Client: What surface does the binder cover? The target is a DUF2064 domain-containing protein from Rufibacter immobilis, possibly just one domain of it.

Target sequence: MSKRLLLIMAHPLAQGQPAMDPSLVGEQEKSALAMEHITKLALAAALPVDAHRRICHTTSNDLENDTIQEGFEAVALPAAPDTGSLLQALFAQSLIDGFSPIVLVNSCCPGITTALLEEAFQQLEQHDVVLGPAQAGQFYLLGLNYLVPDFFTQVGWGTQTALASAQEVARQQELTLALLPSLDLVPEQDLSQ

Starting minibinder: MSEEEKEELEEILEELRELIRELNREFRPHRSSMTSEEKQRYYRVTRDVLEEFLKVLRKLRRQ

Predicted starting complex, target first:
């Protein structure tokens, strides 16, 4: 019997968030509130999904854990030398815990719906990999049935090459791939707009 | 941790990734209609490699 796991990244994995700029304090506060709202929408969409659900934080946050603890297991992101190794560790731990398939979703995506997340798991019944494309060469969702190391070593996570490199991994490994509908991500570097 | 120790741990990490690649080539979990028993064997065989991968990664995070 499959044991579905939905991993939700509470913050985007993109590096290079700008340092706080005093001239942009008000805009940064508005952007932070918008991101919190978008994250809460993604969690609401995830709650009815027929899967175990984990929220991945950069640090443990007692307030955030208390606010969204019901229906979700909070986990701390492992410290790792790079994004690929961090994500591989999350998938590896999930597999060790007995979960497969595993779907990872970026919470900075306001278009996430319950139906979309269910479709991701349904596609993994017939495909090795599912990807949710986003704008600017990125993706908002990756689903796998088992660990494929090249997704973590050959993909340009957080860059405009992310989607193309993930597709190339699937091609080189002869994996069947399902693509979900494209959605927009809220870019972290576009906070002041 | 020294740069030599870091490089050694990174090499071990890549060796563990290669072991997973070899297991995937052998079991072909993406292409086979594996029975439940075959799937359990695949996950059982890969579990020790995955646990060692996490152990090595934890050592690297102490830099």

Consultant: It covers a mostly nonpolar helical face, including Ala89, Ala92, Leu95 and Ile96, and a neighbouring stretch from Tyr146 to Thr153, with acidic residues around the edge. The binder's second helix lies along the nonpolar face, while its first helix and connecting loop reach the rest. All structures and binding changes here come from a model assessing predicted interfaces, not from measurement.

Client: What happens with Y43R and L50I, both in the binder's second helix?

Consultant: Predicted affinity is lower. Tyr43 hydrogen-bonds to the target's Ser100 and the backbone of Asn145, whereas arginine finds no lasting partner. Ile50 keeps leucine's contacts with Ala92, Leu95 and Ile96 and adds Leu147, but the binder's Arg17 loses its bond to Ser85. Either change could be responsible, and the starting design remains the parent.

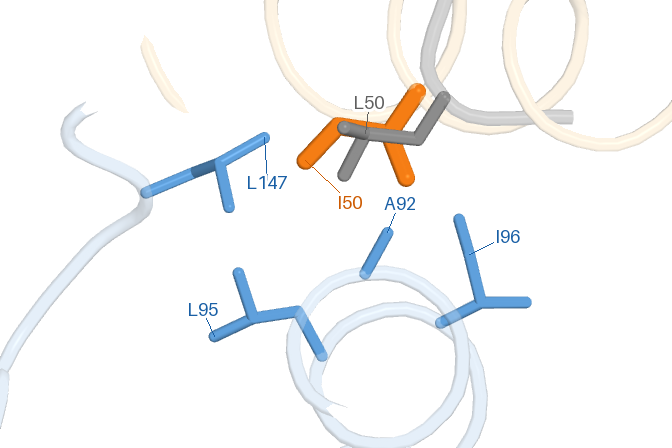
L50I beside the target's Ala92, Leu95, Ile96 and Leu147, with the old side chain gray, the new one orange and target residues blue. Only one of the repeated predictions is pictured each time, with dashes for its possible hydrogen bonds; a bond that most other predictions lack is treated as absent in the text.

Client: And L50I with D48A, on the same helix?

Consultant: This variant ranks lower than the parent. Neither Asp48 nor its replacement holds any contact with the target, while Ile50 trades Leu95 for Leu147. Isoleucine branches close to the backbone and may suit this helical site less well, though an indirect effect of D48A is possible.

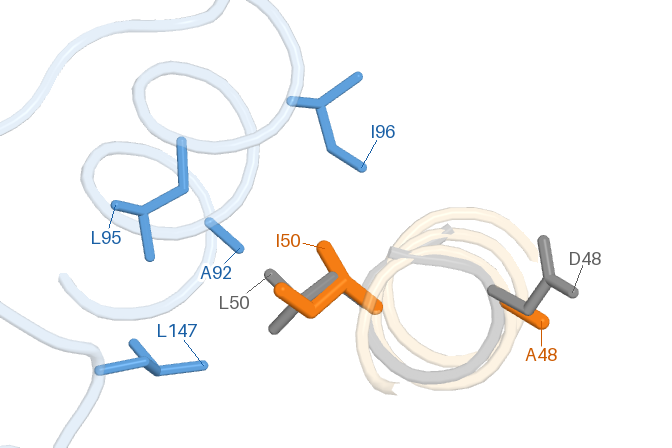
L50I and D48A, with the target's Ala92, Leu95, Ile96 and Leu147.

Client: What about R21G and R47G, one in each helix?

Consultant: Predicted affinity is much lower, and the model cannot place the binder reliably. In the parent, Arg21 rests against the target's Pro149 and forms a salt bridge with Asp150, while Arg47 lies against Ile96 and bonds to its backbone. Glycine offers no side chain for either job and also tends to destabilize helices.

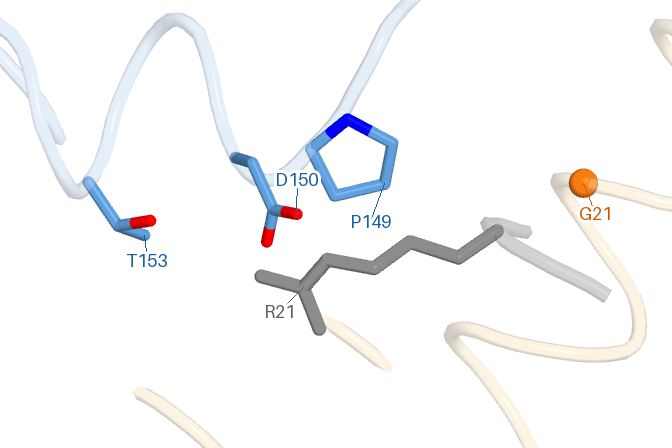
R21G near the target's Pro149, Asp150 and Thr153.

Client: How do R47E and L54F fare in the second helix?

Consultant: They are predicted to be very harmful together. The binder docks differently: Glu47 meets the target's Ala92 instead of Ile96, and Phe54 leaves leucine's site at Ala89, Ala92 and Gln93 for Gly84, Ser85, Gln88 and Phe152. The ring may be too bulky for the original site, and glutamate cannot donate arginine's hydrogen bond.

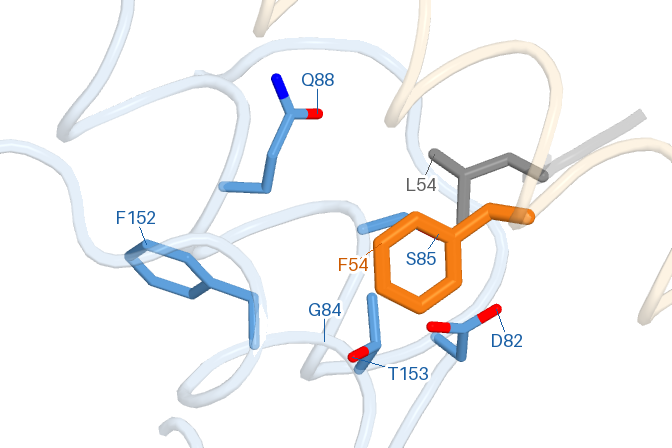
L54F with the target's Gly84, Ser85, Gln88 and Phe152, the old binder laid onto the new pose.

Client: Suppose the changes are R47M and E51Y?

Consultant: That ranks lower. Met47 touches the target's Leu95 and Ile96 but gives up the backbone hydrogen bond, and Tyr51 lies against Ile96 as glutamate does. Contacts appear elsewhere, including a bond from the binder's Arg21 to Thr153. The missing backbone bond might matter, but the contacts give no clear explanation.

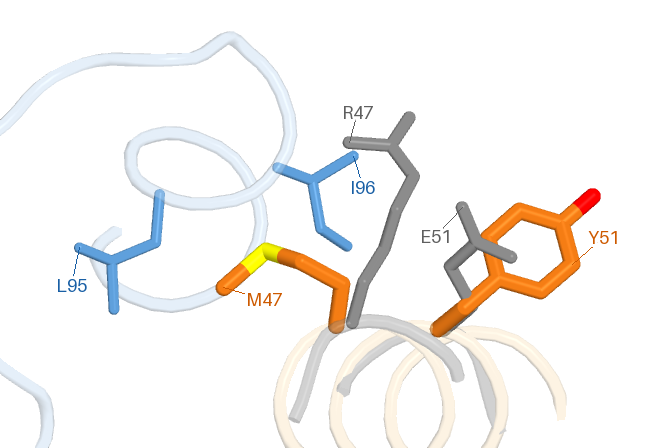
R47M and E51Y beside the target's Leu95 and Ile96.

Client: What of L13G in the first helix, with F53Y in the second?

Consultant: The pair is predicted to be harmful. Phe53 leans on the target's Gln88; tyrosine adds a hydrogen bond to it and reaches Leu147. The binder's Arg17 lets go of Ser85 and Thr153 and loses its bond to Gln88, while Phe27 and Arg28 pick up Tyr146 and Asp128, respectively. Position 13 stays clear of the target, so glycine may act by weakening the binder's own helix.

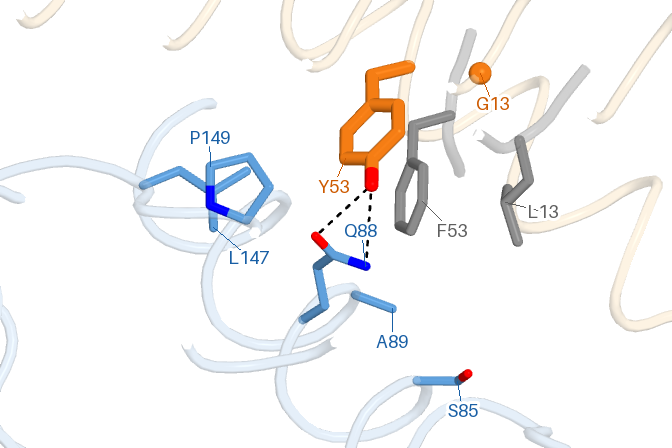
F53Y and L13G, with the target's Ser85, Gln88, Ala89, Leu147 and Pro149.

Client: How about two phenylalanines, Y43F and L50F?

Consultant: They are predicted to be harmless, leaving affinity about level, and the parent stays. Without its hydroxyl, residue 43 loses the bonds to the target's Ser100 and Asn145 and rests against Tyr146. Phe50 keeps Ala92, Leu95 and Ile96 and adds Leu147. This nonpolar patch seems to have room for a ring, although a gain at one position could mask a loss at the other.

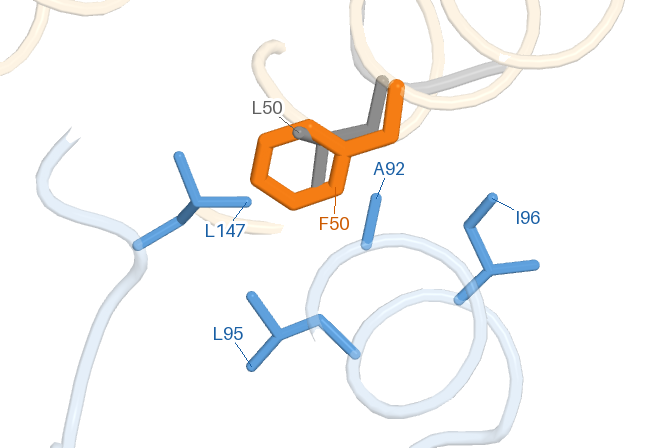
L50F among the target's Ala92, Leu95, Ile96 and Leu147.

Client: And I20R in the first helix, with L54Q in the second?

Consultant: The variant ranks far lower, with no dependable docking arrangement. The parent's Ile20 sits against the target's Pro149, and Leu54 against Ala89, Ala92 and Gln93. Both changes put polar groups at largely nonpolar contacts, where shedding water is probably costly.

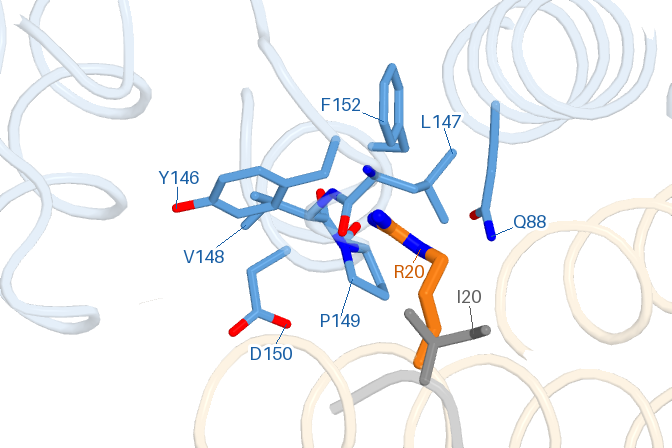
I20R near the target's Leu147, Pro149 and Asp150, the variant laid onto the parent's pose.

Client: What comes of R17Y in the first helix and R31Q in the loop?

Consultant: Predicted affinity is sharply lower. Tyr17 preserves arginine's contacts with the target's Gln88, Pro149 and Thr153, but not the bond to Ser85. Neutral Gln31 loses the salt bridge to Glu174, and the binder's Arg21 slips off Pro149. Removing positive charges near an acidic rim may contribute, but neither change is isolated.

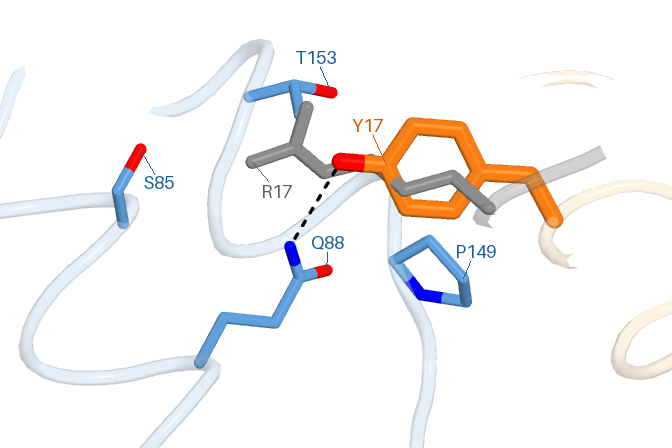
R17Y with the target's Ser85, Gln88, Pro149 and Thr153.

Client: Then what about R17K with F53Y?

Consultant: This also ranks far lower. Lys17 keeps the charge but touches only the target's Pro149, while Tyr53 bonds to Gln88 and reaches Leu147. The binder moves, with its Phe27 and Arg28 replacing Pro29 and His30 against Tyr146. Charge alone seems insufficient at position 17; arginine's broad, flat end group may matter.

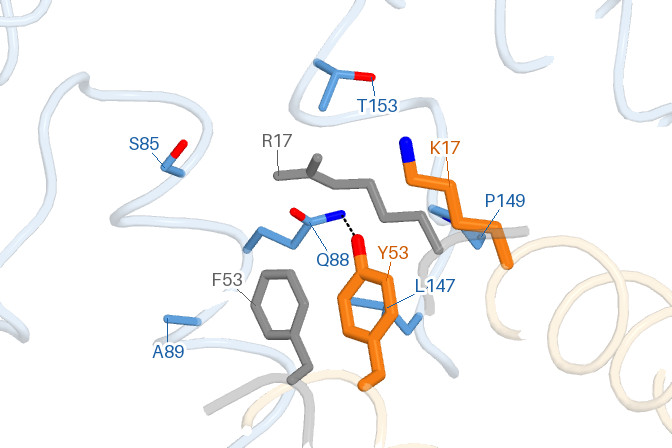
R17K and F53Y, with the target's Ser85, Gln88, Leu147, Pro149 and Thr153.

Client: And R31K with F53Y?

Consultant: Predicted affinity is lower. Arg31's salt bridge to the target's Glu174 disappears, and the shorter lysine only grazes Asp128. Here Tyr53 touches Gln88 without a hydrogen bond, and the binder's Arg17 loses its bond to Ser85. Polar interactions are lost with little in return, which may explain the drop.

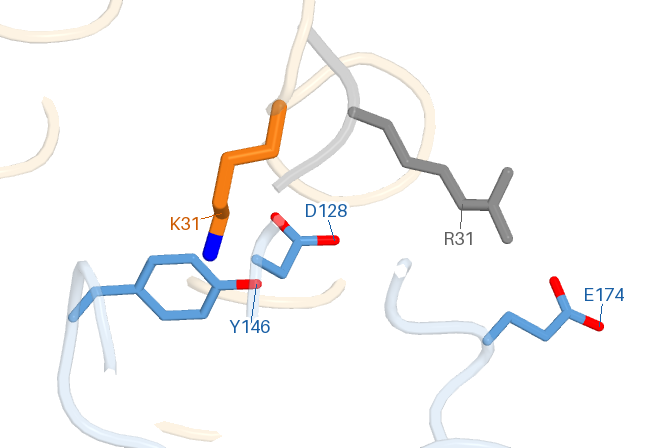
R31K near the target's Asp128, Tyr146 and Glu174.

Client: What do L50I and L57A do in the second helix?

Consultant: Together they are predicted to be very harmful. Leu57 reaches the target's Ala80 and Ser85, whereas alanine falls short. The binder slides, carrying Ile50 from the Ala92, Leu95 and Ile96 patch to Gln88 and Phe152, and Arg17 loses its hydrogen bonds. Trimming Leu57 may remove a support that keeps this helix in place.

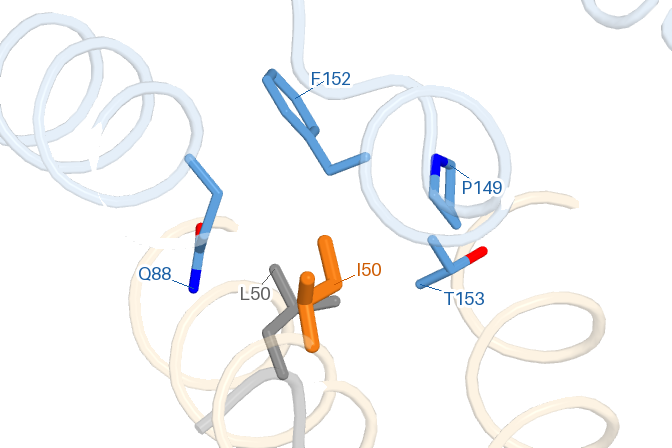
L50I with the target's Gln88, Pro149, Phe152 and Thr153, the old binder laid onto the new pose.

Client: How does F53Y fare with R61W, near the end of the second helix?

Consultant: Predicted affinity is higher, and this variant becomes the parent. Arg61 touches only the target's Ala79, whereas tryptophan spreads across Ala80, Pro81, Ser85 and Ala89, small residues well suited to a broad ring. Tyr53 bonds to Gln88 and meets Leu147. The binder settles into a shifted position where Arg17 loses its hydrogen bonds, but Arg28 gains a salt bridge to Asp128, contact with Tyr146 and a bond to Glu174's backbone. Since the earlier F53Y variants rank lower, tryptophan is the likelier contributor, though the pair may work together.

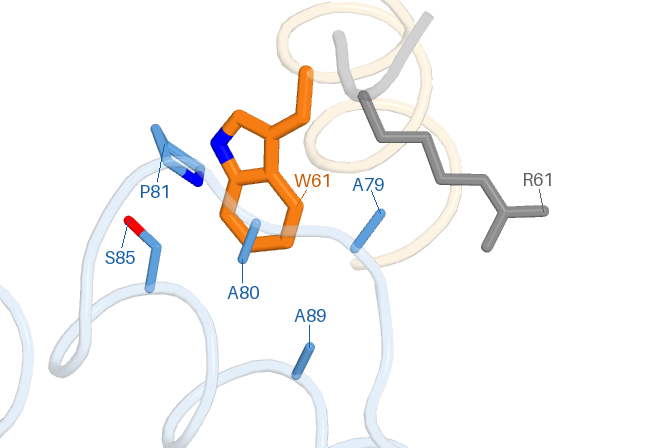
R61W with the target's Ala79, Ala80, Pro81, Ser85 and Ala89.

Client: On that parent, what about R31K in the loop and Y42W in the second helix?

Consultant: They are predicted to be helpful, and both carry forward. In this parent Arg31 has no bridge to the target's Glu174 and merely brushes the area around Leu124 and Asp128; lysine donates a hydrogen bond to Leu124's backbone. Tyr42 no longer holds the target, but the larger tryptophan reaches Tyr146. The binder's Tyr43 also gains contact with Ser100. R31K may fare differently here because there is no salt bridge to lose, though Y42W could account for the gain.

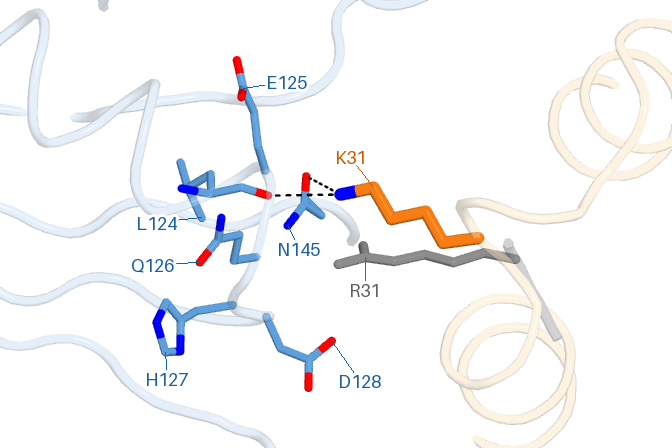
R31K beside the target's Leu124, Glu125, His127, Asp128 and Asn145.

Client: And H30N in the loop with R47Q in the second helix?

Consultant: The pair is predicted to be harmless, ranking about level with the parent, so it is not kept. Neither residue at position 30 engages the target. Arg47 now only rests against Ile96, and glutamine swaps that for a bond to Leu95's backbone. A positive charge therefore seems dispensable at 47 in this setting.

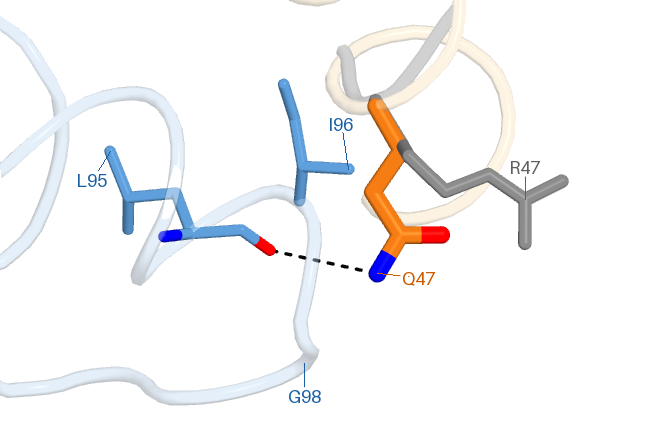
R47Q near the target's Leu95, Ile96 and Gly98.

Client: Which design comes out best overall?

Consultant: The one carrying R31K, Y42W, F53Y and R61W, which ranks higher than the start and has a confidently predicted interface.

Final sequence: MSEEEKEELEEILEELRELIRELNREFRPHKSSMTSEEKQRWYRVTRDVLEEYLKVLRKLWRQ

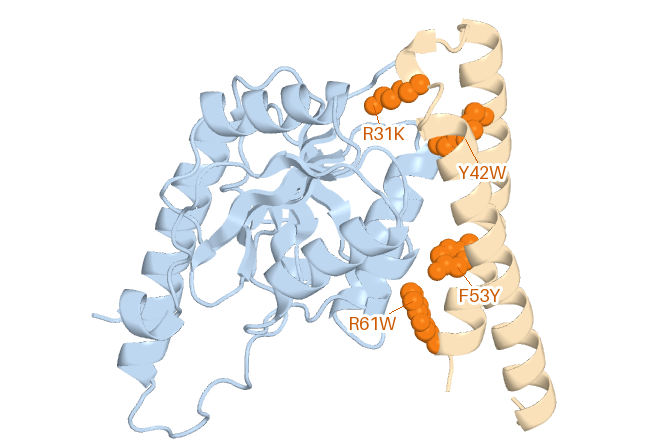
The final complex, with the target pale blue, the binder pale orange and the changed side chains, R31K, Y42W, F53Y and R61W, as orange spheres.

Client: So what does this target want from a binder?

Consultant: The predictions favor nonpolar side chains along its helical face: Leu50, or perhaps phenylalanine, against the target's Leu95, Ile96 and Leu147, and Leu54 against Ala89 and Ala92. They favor broad rings at either end of the binder's second helix, Trp42 by Tyr146 and Trp61 over Ala80 and Pro81, with Tyr53 bonding to Gln88 between them. On the first helix, Arg17 and Ile20 cover Pro149, Asn24 bonds to Leu147's backbone, and Arg21 and Arg28 meet the acidic rim at Asp150 and Asp128. Lys31 supplies a hydrogen bond from the loop.

Because the changes come in pairs, the warnings are inferences. The predictions disfavor glycine in the helices, polar replacements for Ile20 and Leu54, isoleucine at 50, phenylalanine at 54, glutamate at 47, trimming Leu57, and swapping Arg17 for lysine or tyrosine.